# Nanobody swaps against a DUF1937 domain-containing protein

The target is a DUF1937 domain-containing protein from Desulfovibrionaceae.

Target sequence: MVRRIYLASPYTSPDEIQCICRYGQVCLMTAQLLREGHLVFSPIAHSHPLAGYGLPVEFEFWQRHCLSFLETWATDLWVLTLWGWEDSRGVNAEIEFARQRGLPVSLINLLGQTEPYHV

Starting nanobody, numbered sequentially along its chain: QVQLVESGGGLVQAGGSLRLSCAASGSVTNFYAMGWYRQAPGKQREVVATSLGPILTHYADSVKGRFTISRDNDKNTVDLQMNNLKPEDTADYYCRAVELLLNDRLYSYWGQGTQVTVSS

In silico complex, binder last:
């Protein structure tokens, strides 16, 4: 069965090196999952390179765009558990959306190990 | 204990080139990221370029196409090739190395800086 994975991850930080590292980390994980034959959409891998083309950086703009993939395309929500992911406004909104729609949620760490997220 | 030592700064005419180098020494043998920052007089420190992993690089918009970051993990060094230098590139340049800790937190080490002056 082919999964269509929405790969949520934290991004925003007052220290821009953390934003850059978070972007790099989810790009590496996205590439790994694609190589393993999964179908993957990462909102951060998608949105980060687009920000330099005059698009808004506000949460609301990207939330609307990215949640449309979670609502209509995704079979699973996976959360990349980078440091501070529990406090991410975007990640928490995506988890709540998935819970309301009965979409399976899993956590995935930097080693690629997954576990179901129950709450 | 980690120490970062920058070298390669100096005075150069506009349009010229410089290569900055940063060598890391101490107890940490591989860094998650290494990069370059700069601070001009009266301005805040800003990112110039960051090398993350084997293929990911990040450049400030003001240096794209002119600067190239490169990294040697065996020597724990990061270099910045700066071409087509402009007077606005005048700044103190600082090396930053980032360690990924066990709980996935990032910890940074900084060098002391090297001065680049671009004359018009």
């Amino acid at each position: 069965m082919v999964r269509r994975i929405y790969l949520a991850s934290p991004y925003t930080s007052p220290d821009e090196i953390q934003c850059i590292c978070r972007y790099g980390q989810v790009c590496l994980m996205t590439a790994q999952l694609l190589r393993e034959g999964h179908l993957v959409f990462s909102p951060i891998a998608h949105s980060h390179p687009l920000a330099g083309y005059g698009l808004p950086v506000e949460f609301e703009f990207w939330q609307r765009h990215c949640l449309s993939f979670l609502e209509t395309w995704a079979t699973d929500l996976w959360v990349l558990t980078l440091w501070g992911w529990e406090d991410s406004r975007g990640v928490n909104a995506e988890i709540e959306f998935a819970r309301q729609r009965g979409l399976p949620v899993s956590l995935i760490n930097l080693l690629g190990q997954t576990e179901p997220y129950h709450v | 204990q980690v120490q970062l030592v920058e070298s390669g700064g100096g005075l150069v005419q506009a349009g010229g080139s410089l290569r900055l180098s940063c060598a890391a020494s101490g107890s940490v043998t591989n860094f998650y990221a290494m990069g370059w920052y700069r601070q001009a007089p009266g301005k805040q420190r800003e990112v110039v370029a960051t090398s993350l992993g084997p293929i990911l690089t990040h450049y400030a918009d003001s240096v794209k196409g002119r600067f190239t970051i490169s990294r040697d993990n065996d020597k724990n060094t990061v270099d910045l090739q700066m071409n087509n230098l402009k007077p606005e590139d005048t700044a103190d340049y600082y090396c930053r190395a980032v360690e990924l800790l066990l709980n996935d937190r990032l910890y940074s080490y900084w060098g002391q800086g090297t001065q680049v002056t671009v004359s018009s």

All structures and effects on binding were computed, not measured.

## 1. R96G

The CDR3 swap R96G was predicted to improve binding greatly. The binder's Arg96 had formed a salt bridge with target Asp15 and packed against target Ile17, which glycine only grazed. The pose shifted, and binder Val47 gained a backbone hydrogen bond to target Glu16 and packing against target Ile17 and Ile20. Removing the long side chain probably allowed a fit worth more than the salt bridge. This design became the baseline.

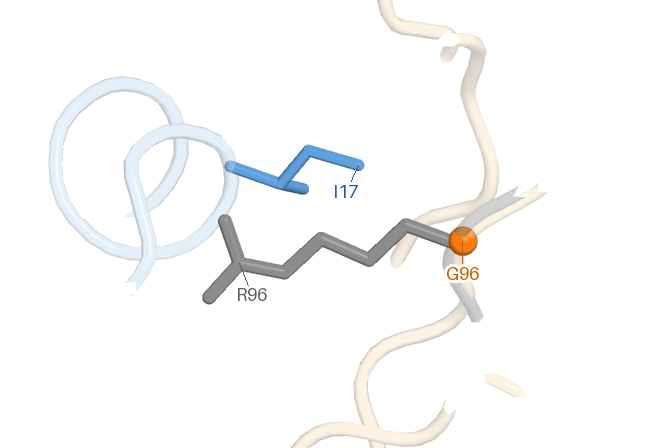
R96G near target Ile17, with the old binder overlaid on the new pose, the old side chain in gray, the new in orange and target residues in blue. Only one of the repeated predictions is pictured each time, with dashes for its possible hydrogen bonds; the description keeps to bonds found in a majority of the models.

## 2. R105A

With R105A in CDR3, the design ranked lower. Alanine still touched target Trp83, as arginine had, but nearby binder residues Leu106 and Ser108 lost hydrogen bonds to target Gln18, and Ser108 also to target Asp15. A longer side chain may have helped position the loop. The baseline stood.

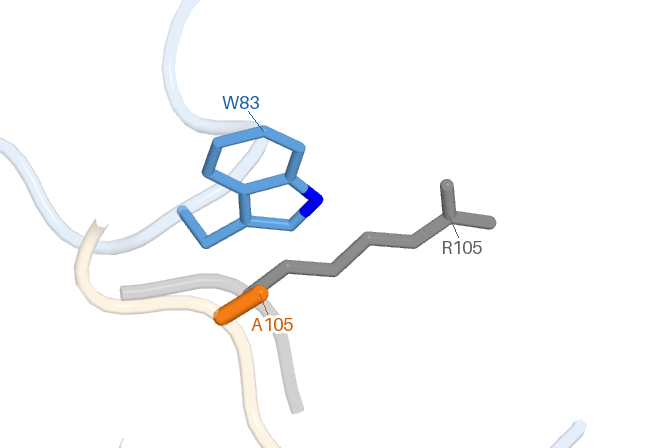
R105A beside target Trp83.

## 3. G96R, L100I and L102E

Together, the CDR3 swaps G96R, L100I and L102E were predicted to be very damaging, and were dropped. Binder Arg96 regained its salt bridge with target Asp15, while binder Val47 lost target Ile17. The binder's Ile100 brushed target Gln25 and Leu110, and its Glu102 found no steady partner. Given round 1, arginine was the likeliest cause, although this round did not isolate it.

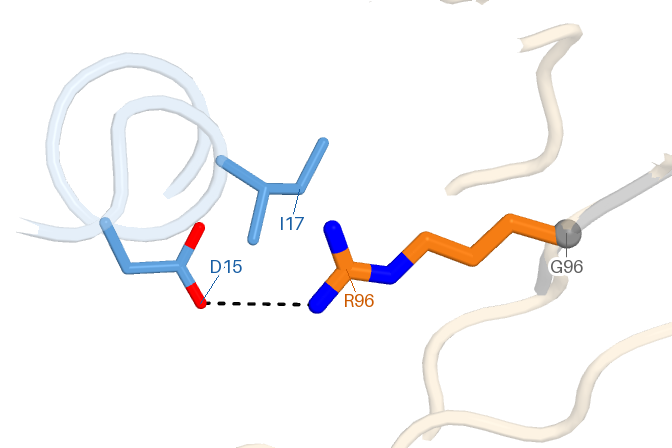
G96R with target Asp15 and Ile17, the old binder overlaid on the new pose.

## 4. H58V

H58V, in CDR2, was predicted to destabilize the complex severely. The binder's histidine had packed against target Ile20 and His48 and hydrogen-bonded to the latter, whereas valine contacted target Tyr23 instead. Shorter and lacking a polar ring, it apparently could not fill the same role. The baseline kept His58.

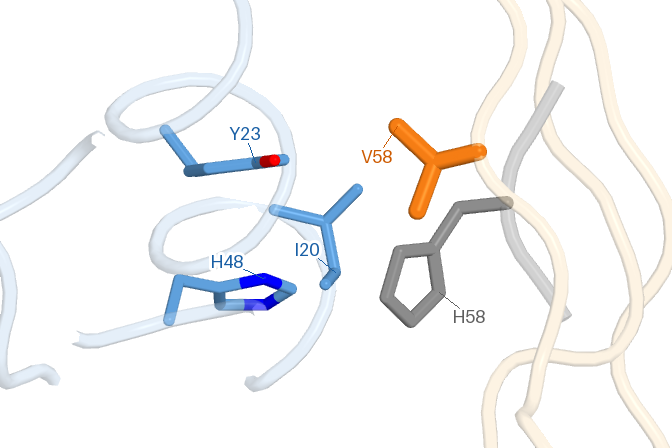
H58V among target Ile20, Tyr23 and His48.

## 5. Y32F, L100I and D104R

Combining Y32F in CDR1 with L100I and D104R in CDR3 was predicted to be advantageous. Binder Phe32 kept tyrosine's contacts with target Cys21 and Gln25 and added Gly24 and Leu28, perhaps sitting better on the helix without a hydroxyl. Binder Ile100 packed against target Gln25, where leucine had made no steady contact. Binder Arg104 retained aspartate's packing on target Leu110 and added hydrogen bonds to the backbone and side chain of target Thr81. No single swap could be credited, and all three entered the baseline.

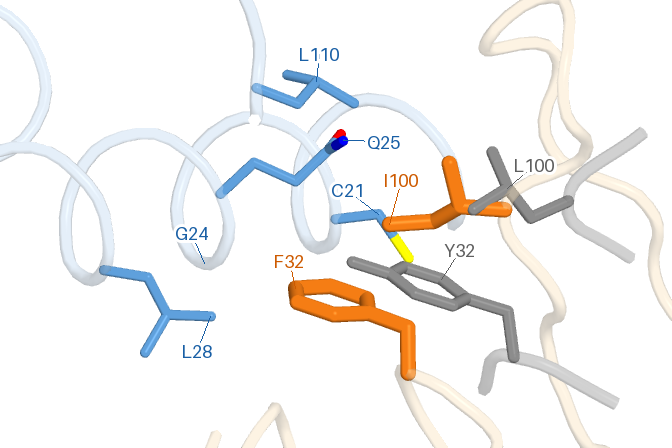
Y32F and L100I with target Cys21, Gly24, Gln25, Leu28 and Leu110.

## 6. N103D

N103D in CDR3 was predicted to be tolerated, leaving the ranking about level. Both asparagine and aspartate only skimmed target Trp83, so the added charge probably had little to act on. The swap was not kept.

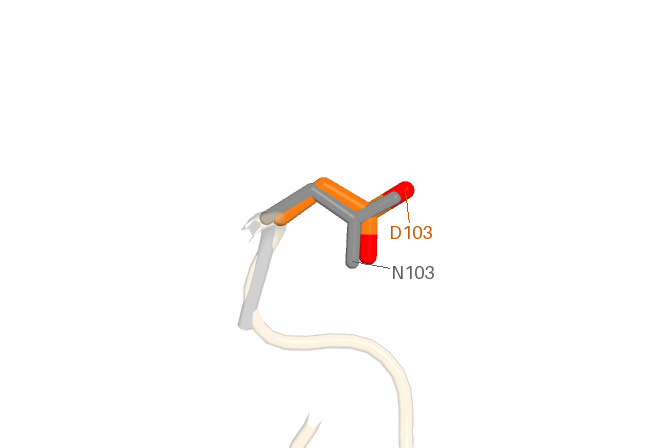
N103D, with no target residue close enough to be drawn.

## 7. F32V

The CDR1 swap F32V was predicted to impair binding. Where the binder's phenylalanine had covered target Cys21, Gly24, Gln25 and Leu28, valine just reached Gln25. A small branched side chain seemed unable to replace the ring's broad surface against the helix, and Phe32 stayed.

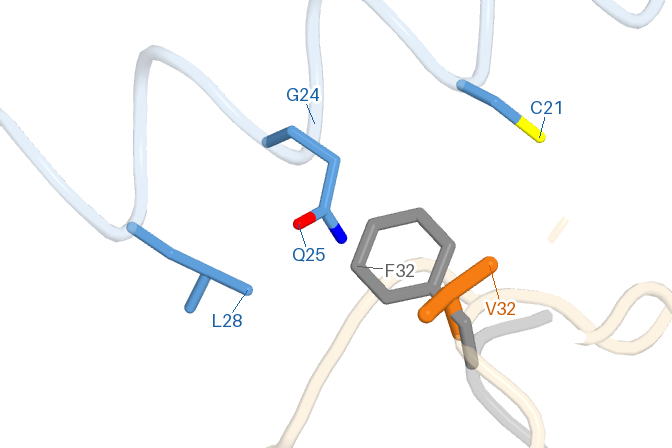
F32V facing target Cys21, Gly24, Gln25 and Leu28.

## 8. G53K

G53K in CDR2 made no appreciable difference to the ranking. Like glycine, lysine had only marginal contact with target Leu28, suggesting that there was room for a side chain but little for it to engage. The baseline was unchanged.

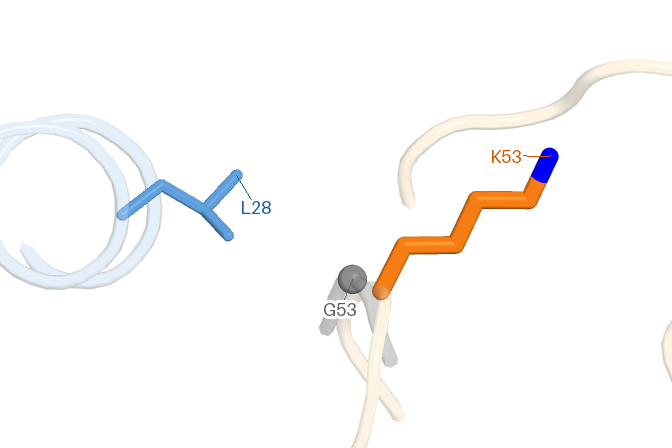
G53K near target Leu28.

## 9. G96R, N103D and R104G

The design carrying G96R, N103D and R104G, all in CDR3, ranked lower and was set aside. Binder Arg96 again paired with target Asp15, and binder Asp103 packed against target Trp83, but binder Gly104 gave up arginine's contacts with target Thr81 and Leu110. Since N103D alone had been neutral, suspicion fell on the other two swaps.

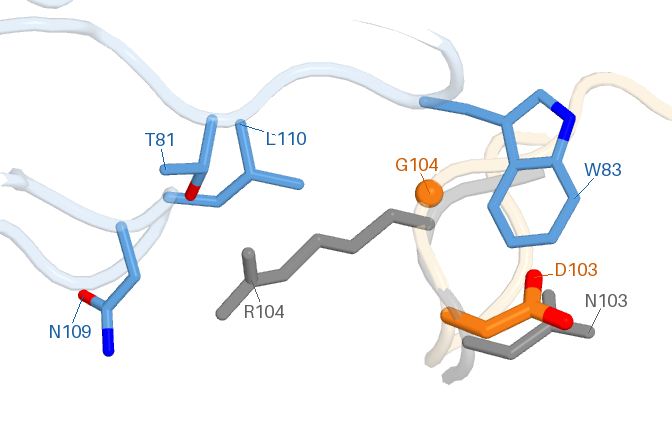
R104G and N103D with target Thr81, Trp83, Asn109 and Leu110.

## 10. V28I

Predicted binding was essentially unchanged by V28I in CDR1. Neither valine nor isoleucine made steady contact with the target, which probably explained why the extra carbon did not matter. The binder kept Val28.

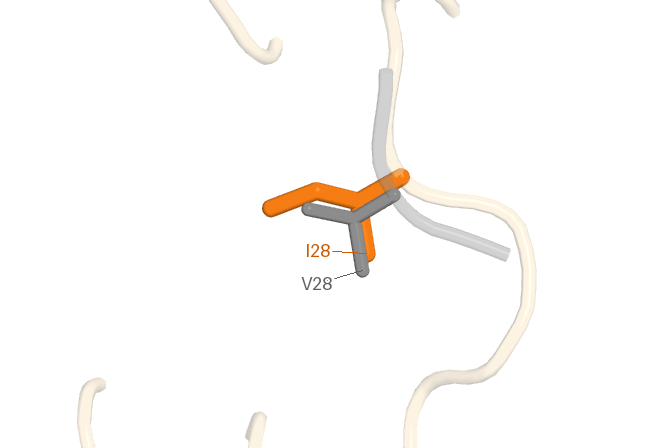
V28I, with no target residue within drawing range.

## 11. H58W, R104L and R105W

H58W in CDR2, with R104L and R105W in CDR3, was predicted to impair binding sharply. The pose shifted. Binder Trp58 hydrogen-bonded to target Glu16 and packed against Ile17 and Ile20, but lost target His48. Binder Leu104 lost target Thr81 and Leu110, and binder Trp105 left target Trp83 for the stretch from Asp15 to Cys21. The large rings found new partners, apparently at the expense of a better arrangement, though the blame could not be divided. None of these swaps was kept.

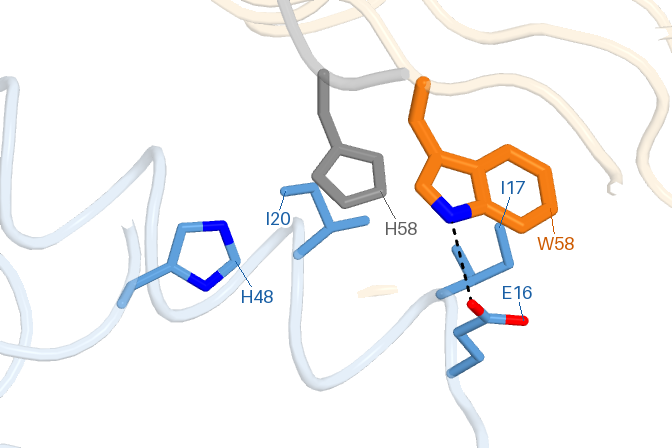
H58W with target Glu16, Ile17, Ile20 and His48.

## 12. L52M, R105Y and S108L

A much lower ranking followed L52M in CDR2 plus R105Y and S108L in CDR3. Binder Met52 still touched target Ile20 but traded Cys21 for Tyr23 and His48. Binder Leu108 packed against target Ile17, which serine had only grazed. Meanwhile binder Tyr105 lost target Trp83, and neighboring Arg104 lost a hydrogen bond to target Thr81 and its packing on target Leu110. Loosening of CDR3 from the target's loops may have outweighed the gains. The baseline held.

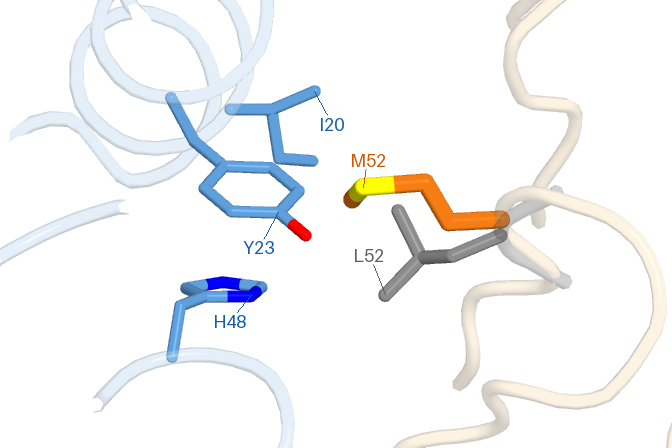
L52M with target Ile20, Tyr23 and His48, the old binder overlaid on the new pose.

## 13. P54G

The CDR2 swap P54G was predicted to be neutral and was not adopted. Proline's packing against target Leu28 disappeared, while binder His58 recovered a hydrogen bond to target His48 that it had lost in round 5. Either the proline contact mattered little or the two changes offset each other.

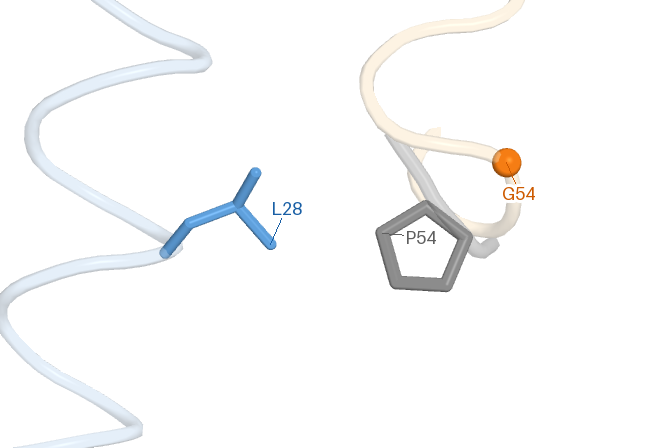
P54G beside target Leu28.

## 14. F32L, L56Y and N103V

F32L, L56Y and N103V, one in each CDR, were together predicted to be highly damaging and were discarded. In the baseline, binder Phe32 lay along the target helix, binder Leu56 packed against target Tyr23 and Cys27, and binder Asn103 skimmed target Trp83. The variant could not be placed reliably on the target, so its contacts offered no explanation.

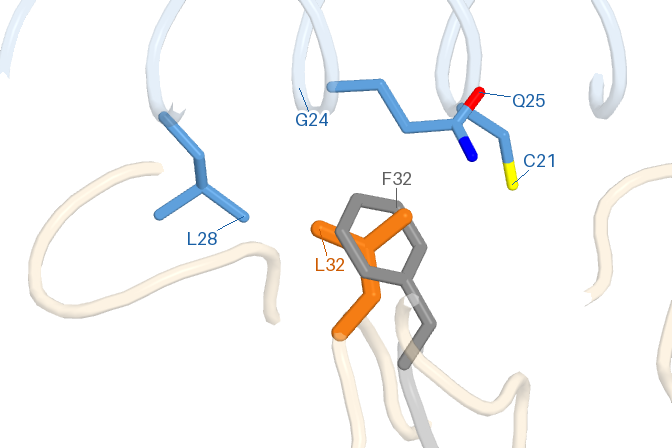
F32L with target Cys21, Gly24, Gln25 and Leu28.

## 15. P54G, E99T and R105E

With P54G in CDR2 and E99T and R105E in CDR3, the design ranked about level with the baseline, which was retained. Binder Gly54 again lost target Leu28, and binder position 99 had no steady contact before or after. Binder Glu105 packed against target Trp83 as arginine had. Set beside round 2, this suggested that a long, flexible side chain mattered more there than positive charge, although the accompanying swaps left some doubt.

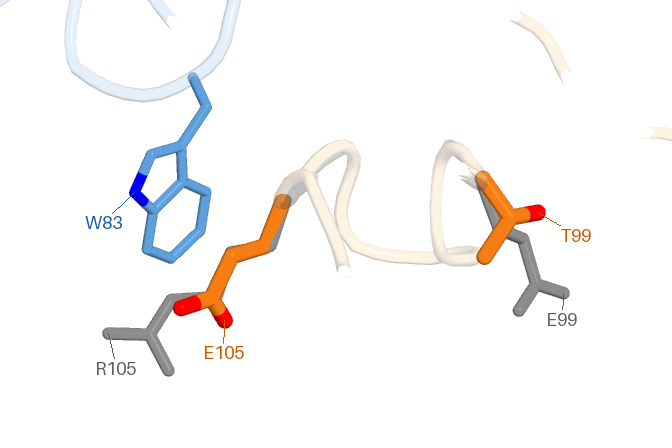
R105E and E99T, with target Trp83.

## 16. T50I, L56W and S108Y

T50I and L56W in CDR2, joined by S108Y in CDR3, were predicted to destabilize the complex. Binder Ile50 kept threonine's contact with target Ile20, and binder Tyr108 hydrogen-bonded to target Asp15 and packed against Ile17. Binder Trp56 kept target Tyr23 and exchanged Cys27 for Ile20, Gly24 and Leu28, while binder Phe32 lost those last two. The tryptophan may have competed for surface that was already well covered, but it was not tested alone. The baseline remained.

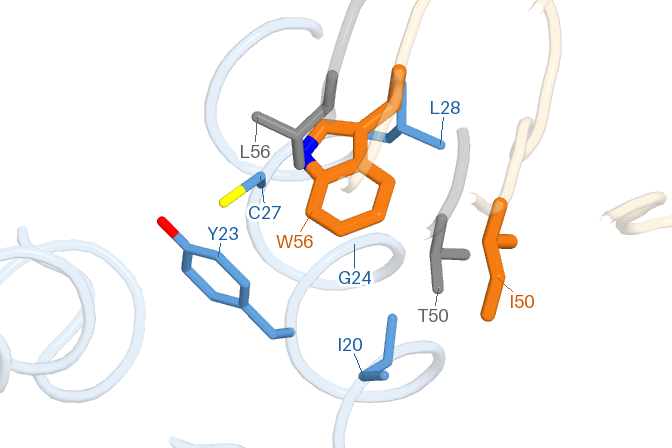
L56W and T50I with target Ile20, Tyr23, Gly24, Cys27 and Leu28.

## The best design

The round 5 design, carrying Y32F, R96G, L100I and D104R, was best overall. It ranked far higher than the start, with moderate confidence in its predicted interface.

Final sequence: QVQLVESGGGLVQAGGSLRLSCAASGSVTNFFAMGWYRQAPGKQREVVATSLGPILTHYADSVKGRFTISRDNDKNTVDLQMNNLKPEDTADYYCGAVEILLNRRLYSYWGQGTQVTVSS

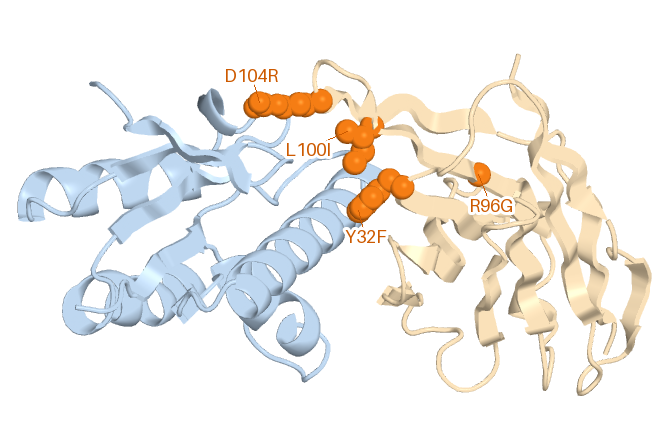
The final complex, with the target in pale blue, the binder in pale orange and side chains that differ from the start as orange spheres.

## What the target wants from a binder

The predictions favored mostly nonpolar coverage of the target helix from Glu16 to Leu28. Binder Phe32 supplied a broad ring over target Cys21, Gly24, Gln25 and Leu28. Binder Val47, Thr50 and Leu52 surrounded target Ile20, joined by His58, which also reached target His48. Binder Tyr37 and Trp110 covered target Ile17, while the binder's aliphatic Leu56, Val98, Ile100 and Leu106 lined the rest of the helix. At binder position 96, glycine was strongly preferred to arginine, even at the cost of a salt bridge.

At the target's loops, the predictions favored long, polar binder side chains: Arg104 for hydrogen bonds to target Thr81 and packing on target Leu110, though it was never tested alone, and arginine or perhaps glutamate at 105 against target Trp83. Binder positions 28, 53, 54 and 103 tolerated the single swaps tried.

The predictions argued against restoring binder Arg96 or shrinking binder positions 32, 58 or 105 to a small side chain. Designs with bulky new aromatics at 56, 58, 105 or 108 also ranked lower, although those swaps always came in combination.